Scientist: One phenylalanine, at the end of a target helix, touches both of the binder's contacting helices. It belongs to a NusB/RsmB/TIM44 domain-containing protein from Alphaproteobacteria.

The target sequence is MKKNFDKTLSRLAAIQSCFQSFFDQQSLKNLEIEFNTHRFNKILDQNKFKMKYDKALYKDLISYIENFKSNFDINEYFEKYIKLKRPFKRLDIITKVILIVGTSEILSNQKINKKIIINEYINISKSFLDKPEVSMINAILDKIYDNRSEKKIN

The starting 81-residue minibinder is MFDLEKATPEERERYFEVMALADELREVLREGRRDEETDKEIRRLMRELLEKAGTNPEFGELMGELFTEAGLFRLEAVERN

The predicted pose of the binder on its target:
């Protein structure tokens, strides 16, 4: 049995919430968090998925995303600090969301092991993205992890 | 939420294209085959859905549901191995 499956589900839930916010222009605030968790649980129940997600981690991830957005302009962060070759806004939505959530967790959780966190987001990205995009996400998150001590998040 | 009666011909065509792609993706997920060809098909369908739906709010709930369904399918495959 995979040890951290409940945490993987929480990361998927956070990515889904962030993904949907691009369509509905909704905030990730507390009320919307409860709405999005209800929606995620409904899909789990409808598919008779027996494992549960880690609700505490999900709420932490949403807070990490809000902290990232409050400390940085997202486009500026990726273009100026990470030196992404093309504008962040021109990336597809799935790539954007995985980068936002992955970066937010890396910057906010200084104790998590590099291999564990990057593999989590890479495995999720493989469900949706082709090899070039997955490789790009891997390189970007790797760079962010290695540089995280140089940029403090409040 | 989407009002077909007030939609332009282009909006109506997009709606039906998105719904047809959504149905196709759900059928692939329902069949449940765990092979590379199925993984490629899911990725293709998700890409086409994103291209057709864009960020139009009328598709937000549908796209969020499809994203979670596809993600759960992949995670279930890893769980079984």
């Amino acid at each position: 049995m995979k040890k951290n499956f409940d945490k993987t589900l929480s990361r998927l839930a956070a990515i889904q919430s962030c993904f949907q916010s691009f369509f509905d222009q909704q905030s990730l605030k507390n009320l919307e968090i409860e709405f999005n968790t209800h929606r995620f649980n409904k899909i789990l129940d409808q598919n008779k998925f027996k494992m549960k997600y880690d609700k505490a981690l999900y709420k932490d991830l949403i807070s990490y995303i809000e902290n990232f957005k409050s400390n940085f302009d997202i486009n500026e962060y990726f273009e100026k600090y990470i030196k992404l070759k093309r504008p962040f806004k021109r990336l597809d939505i799935i790539t954007k969301v995985i980068l936002i959530v992955g970066t937010s967790e890396i910057l906010s959780n200084q104790k998590i092991n590099k291999k564990i966190i990057i593999n989590e987001y890479i495995n999720i990205s493989k469900s949706f993205l082709d090899k070039p995009e997955v490789s790009m996400i891997n390189a970007i998150l790797d760079k962010i992890y290695d540089n995280r001590s140089e940029k403090k998040i409040n | 939420m989407f009002d077909l009666e007030k939609a332009t011909p282009e909006e109506r065509e997009r709606y039906f294209e998105v719904m047809a792609l959504a149905d196709e993706l759900r059928e692939v997920l329902r069949e449940g085959r765990r092979d590379e060809e199925t993984d490629k098909e899911i990725r293709r369908l998700m890409r086409e859905l994103l291209e057709k739906a864009g960020t139009n709010p009328e598709f937000g709930e549908l796209m969020g549901e499809l994203f979670t369904e596809a993600g759960l399918f992949r995670l279930e495959a890893v769980e079984r191995n």

What surrounds that ring?

Colleague: That is the target's Phe128, met by Arg43 and Met46 from binder helix 2 and by Phe67 and Ala70 from helix 3. Every structure and binding effect we discuss is computed, not measured.

Scientist: What does T68A do, in helix 3?

Colleague: The modelled interaction is essentially unchanged. Alanine touches the target's Phe40 and Ile43 just as threonine does, so the hydroxyl seems dispensable here. Thr68 stays.

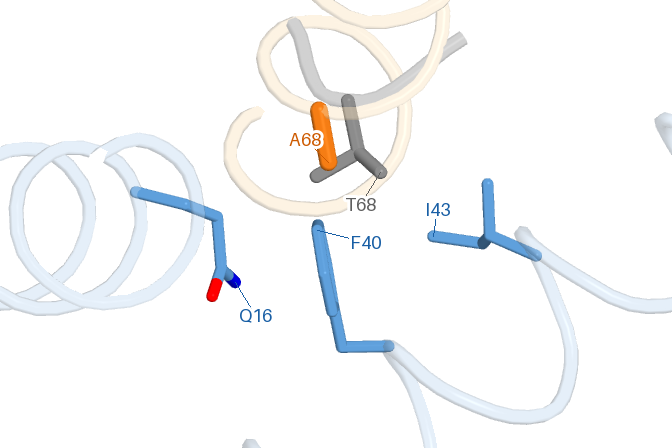
T68A near target Gln16, Phe40 and Ile43, with the old side chain gray, the new one orange and target residues blue, as in all close-ups. In every panel, a dashed line is a polar contact in that particular model; the description keeps to bonds found in a majority of the models.

Scientist: And F67V?

Colleague: It weakens the modelled interaction. The binder's Phe67 reaches target Ile15, Gln16, Phe19, Ile94 and Phe128. Valine keeps only Phe19 and Phe128, probably being too short to fill this largely hydrophobic pocket.

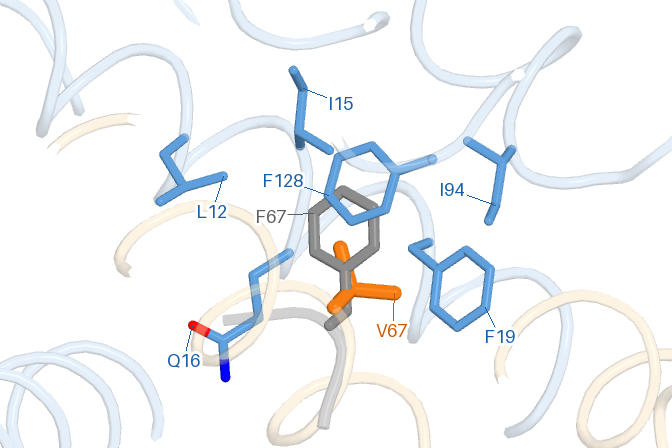
F67V among target Ile15, Gln16, Phe19, Ile94 and Phe128.

Scientist: How about G64R+R74D?

Colleague: The modelled interaction gets far weaker, and no reliable pose emerges. Binder Gly64 lies close to target Gln16, Phe19 and Gln20, where arginine may not fit, while Arg74 rests on target Ser127. Either mutation could be responsible.

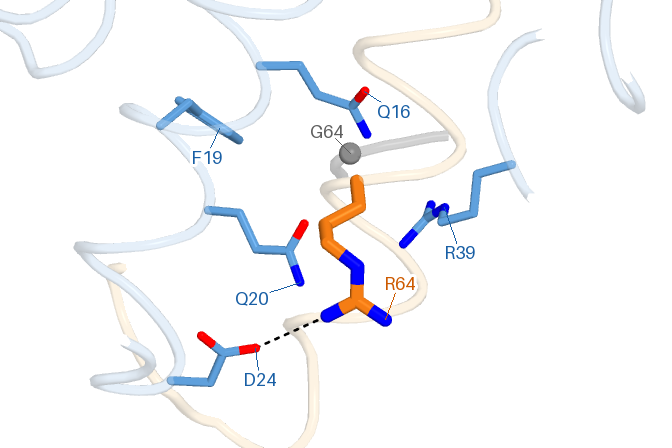
G64R beside target Gln16, Phe19 and Gln20.

Scientist: What about G54M+N56M, in the loop before helix 3?

Colleague: Much weaker, in the model. Both original residues only graze target Phe23. Met54 now lies against it and Ile93, while Met56 remains peripheral. Those added contacts don't explain the loss; perhaps the loop needs glycine's flexibility.

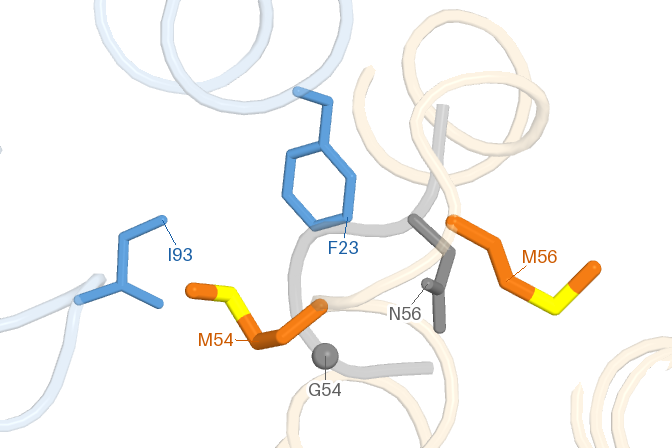
G54M+N56M near target Phe23 and Ile93.

Scientist: Does E61K matter?

Colleague: Yes, the modelled interaction weakens. The binder's Glu61 lies against target Arg39, whereas lysine leaves it and only brushes Gln20 and Asp24. A positive charge is probably unwelcome beside that arginine.

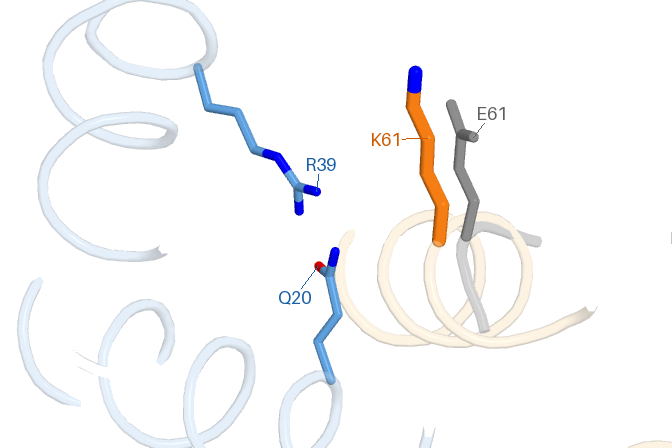
E61K with target Gln20 and Arg39.

Scientist: What happens with M46Y, in helix 2?

Colleague: The modelled interaction stays about level. Tyrosine keeps methionine's contact with target Phe128 and adds Phe19 and Ile94, but binder Arg47 trades its salt bridge from target Asp130 to Asp92. Gains and losses may cancel, and Met46 stays.

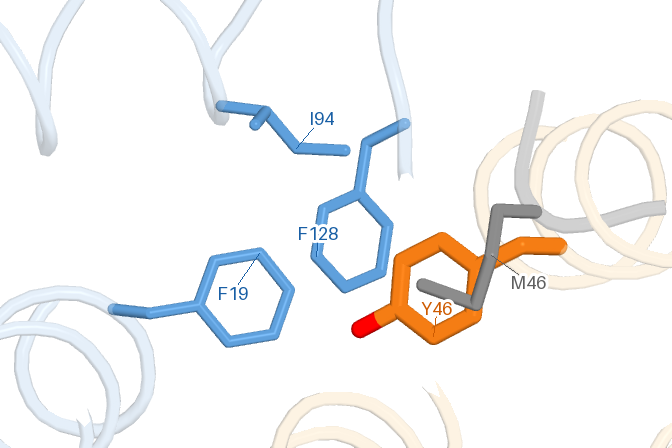
M46Y against target Phe19, Ile94 and Phe128.

Scientist: And F67L?

Colleague: This strengthens the modelled interaction, making it the best design so far. Leucine retains target Ile15, Phe19, Ile94 and Phe128, giving up Gln16, which now hydrogen-bonds to binder Thr68. Leucine plausibly reaches deeper than valine while fitting more easily than phenylalanine.

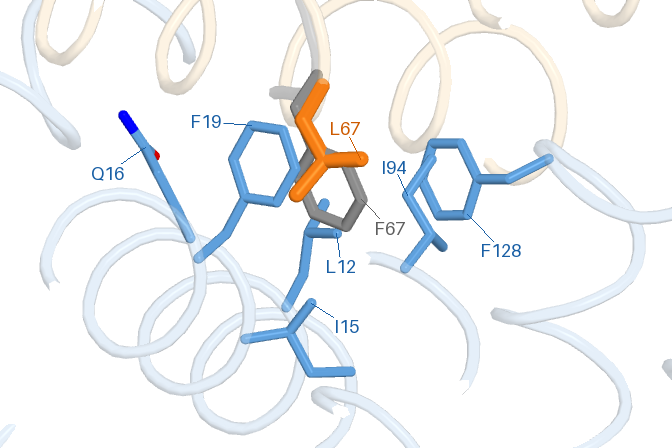
F67L among target Ile15, Gln16, Phe19, Ile94 and Phe128.

Scientist: With Leu67 in place, what does E69P do?

Colleague: The modelled interaction becomes far weaker, with no dependable pose. Binder Glu69 scarcely meets target Ile43 and Asn47, so lost contacts are an unlikely cause. Proline lacks a backbone amide hydrogen and probably disrupts helix 3.

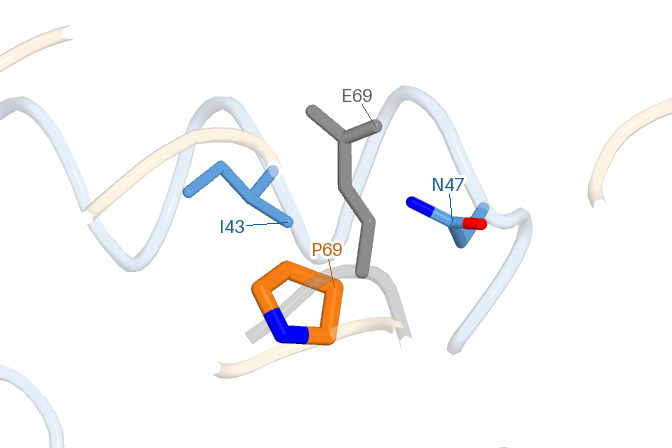
E69P near target Ile43 and Asn47, with the mutant laid onto the earlier design's pose.

Scientist: How does E61Y+T68Y fare?

Colleague: It gives a weaker modelled interaction. Tyr61 still touches target Arg39 but cannot keep glutamate's salt bridge. Tyr68 reaches target Leu12, Ala13 and Phe35, yet loses Phe40 and threonine's hydrogen bond to Gln16. Lost polar pairing or crowding could be the cause.

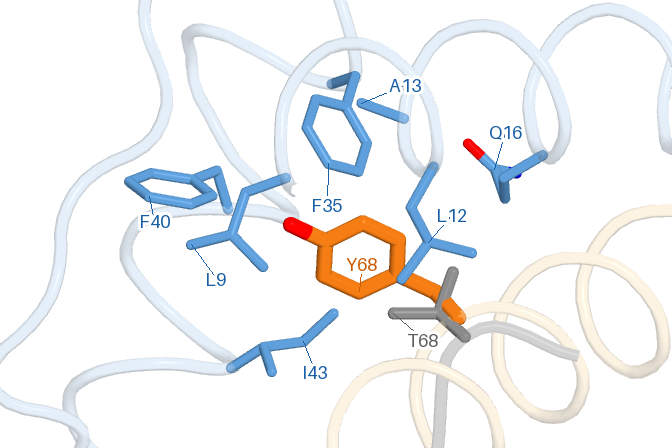
T68Y among target Leu12, Ala13, Gln16, Phe35, Phe40 and Ile43.

Scientist: And N56A+E65D?

Colleague: The modelled interaction gets stronger, and this becomes the best design so far. Asp65 keeps glutamate's salt bridge to target Arg39 and its contact with Ile43. Ala56, like asparagine, hardly touches target Phe23, though neighboring binder Thr55 now meets Phe22. The loop may settle better, but neither mutation can take sole credit.

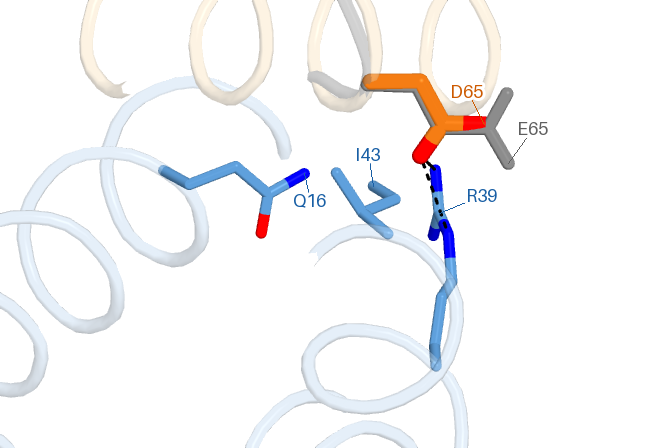
E65D beside target Gln16, Arg39 and Ile43.

Scientist: What about E79R, near the binder's C-terminus?

Colleague: It makes no appreciable difference to the modelled interaction, so Glu79 stays for now. Both side chains lie against target Phe5, suggesting that charge matters little there.

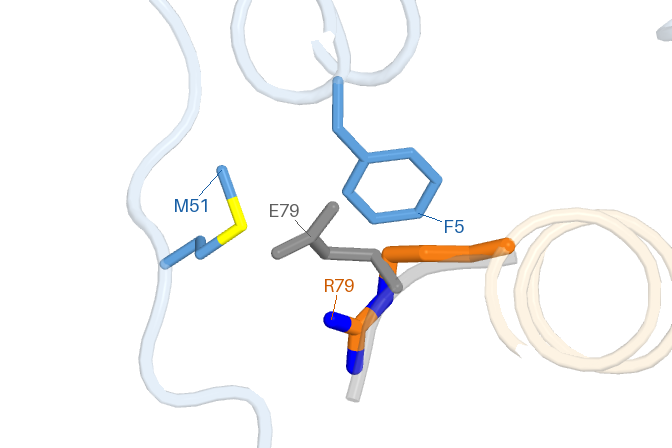
E79R near target Phe5 and Met51, with the old binder laid onto the new pose.

Scientist: And L50V+R74Y+E79R?

Colleague: Together they strengthen the modelled interaction, and the best design so far takes all three. Val50 keeps target Phe19 and Ile94 and adds Ile93. Tyr74 rests on target Lys126 and Ser127 without arginine's positive charge beside that lysine, while Arg79 still touches Phe5. Binder Arg43 swaps its salt bridge with target Asp130 for hydrogen bonds to the backbone of Lys126 and Leu129. Since E79R alone is neutral, the other two mutations are likelier contributors.

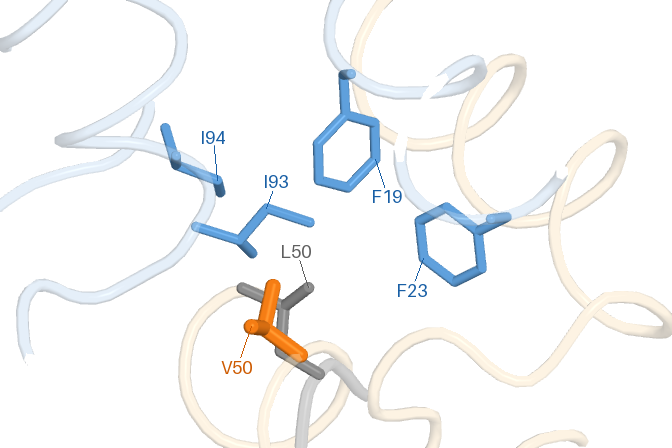
L50V among target Phe19, Phe23, Ile93 and Ile94.

Scientist: What follows from L67E+L75S?

Colleague: A much weaker modelled interaction. Glu67 puts a charge between target Phe19 and Phe128, where shedding water is probably costly. Ser75 loses leucine's contacts with target Phe5, Thr8, Asn123 and Ile124. Binder Arg43 also loses its hydrogen bonds to the target backbone.

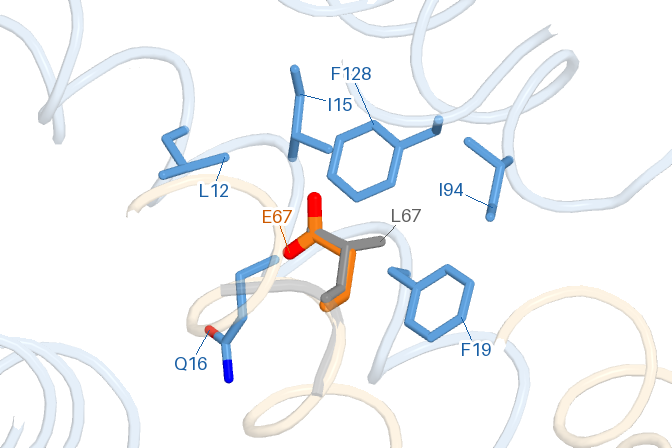
L67E among target Ile15, Phe19 and Phe128.

Scientist: How about R43K+M63F?

Colleague: The modelled interaction is weaker. Lys43 preserves the backbone hydrogen bonds but no longer touches target Asp130. Phe63 meets target Phe19 and Phe23 as methionine does, yet binder Met46 loses Phe128, and Val50 loses Phe19 and Ile94. The rigid ring may push helix 2 away, though the lysine could also contribute.

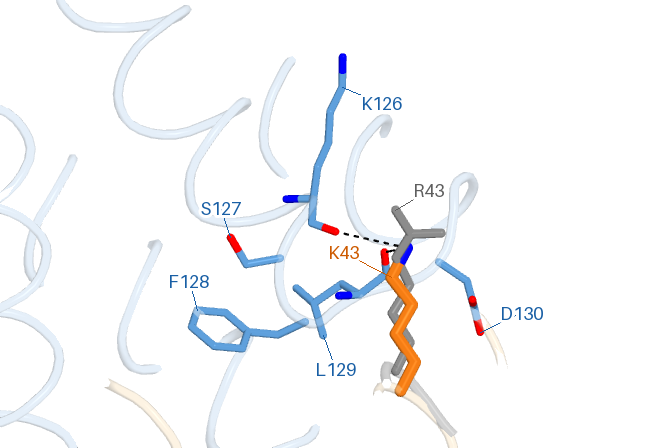
R43K beside target Lys126, Phe128, Leu129 and Asp130.

Scientist: What does E61N do?

Colleague: The modelled interaction holds about steady. Asparagine keeps glutamate's contacts with target Phe35 and Arg39, and hydrogen-bonds to Gln20 and Arg39. A neutral polar group apparently suffices in this design, but Glu61 is retained.

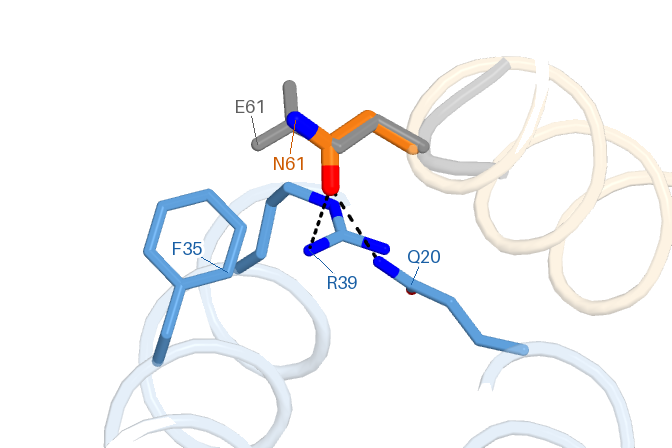
E61N with target Gln20, Phe35 and Arg39.

Scientist: And L67E+Y74F+L75F?

Colleague: These leave the modelled interaction far weaker. Glu67 touches the same target residues as leucine but brings charge into the pocket. Phe74 loses target Lys126, and Phe75 loses Asn123 and Ile124. Both mutants carrying L67E fare badly, which points toward the buried charge, although both also replace Leu75.

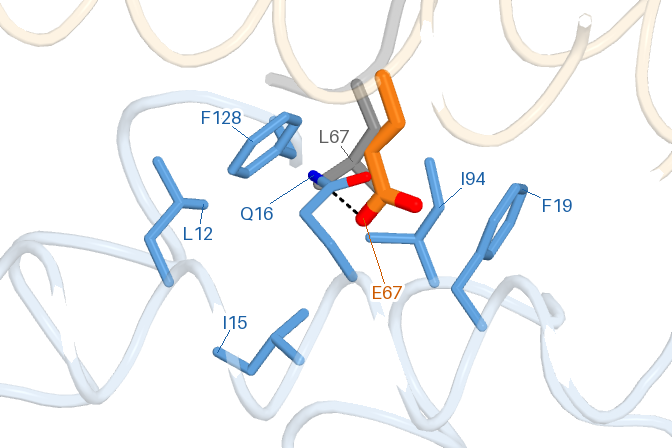
L67E with target Gln16, Phe19 and Phe128.

Scientist: What about T55V+P57I+G71L?

Colleague: The modelled interaction weakens sharply. Val55 loosens threonine's contact with target Phe22, and Ile57 meets Asp24 where proline only skims Phe23. Leu71 presses on target Leu12 and Phe128, which glycine barely approaches, and binder Arg43 loses its backbone hydrogen bonds. Leucine may wedge the surfaces apart, but the other mutations could matter too.

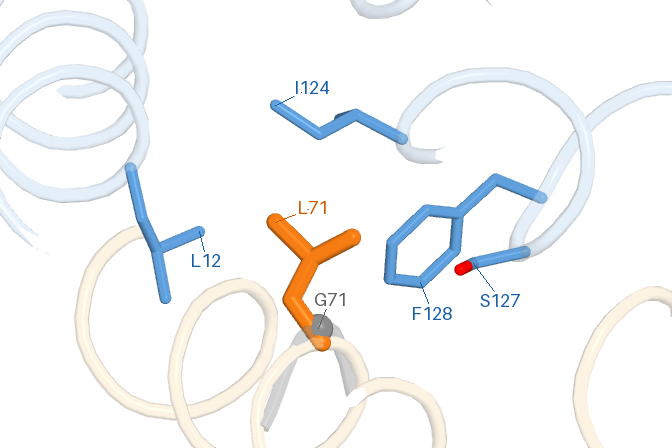
G71L among target Leu12, Ile124, Ser127 and Phe128.

Scientist: Which design comes out best overall?

Colleague: The one carrying L50V+N56A+E65D+F67L+R74Y+E79R. Its modelled interaction is far stronger than the starting design's, and its interface is predicted with confidence.

Its sequence is MFDLEKATPEERERYFEVMALADELREVLREGRRDEETDKEIRRLMRELVEKAGTAPEFGELMGDLLTEAGLFYLEAVRRN

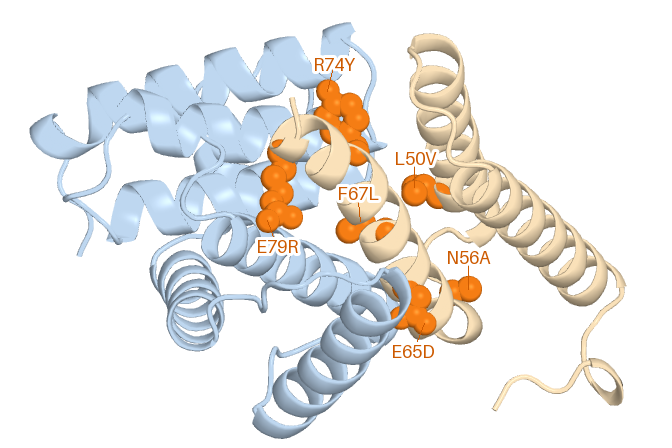
The final complex, with the target pale blue, the binder pale orange and side chains that differ from the start as orange spheres.

Scientist: So what does this target want from a binder?

Colleague: The predictions favor well-fitted hydrophobic side chains over sheer bulk. Leucine at binder position 67 suits the pocket at target Phe19 and Phe128, supported by Met46, Val50 and Met63. Binder Thr68 or alanine covers target Phe40 and Ile43, while Leu72 meets target Leu12, and Leu75 meets Phe5 and Ile124.

Around that core, they favor acidic or neutral polar residues at binder positions 61 and 65, facing target Arg39. The best design also has uncharged Tyr74 beside target Lys126, and Arg43 bonding to the target backbone nearby.

They disfavor valine at 67, lysine at 61 and proline at 69. Judging only from combined mutations, they also argue against a charge at 67, replacing Leu75, and large side chains in place of the binder's Gly54, Gly64 and Gly71.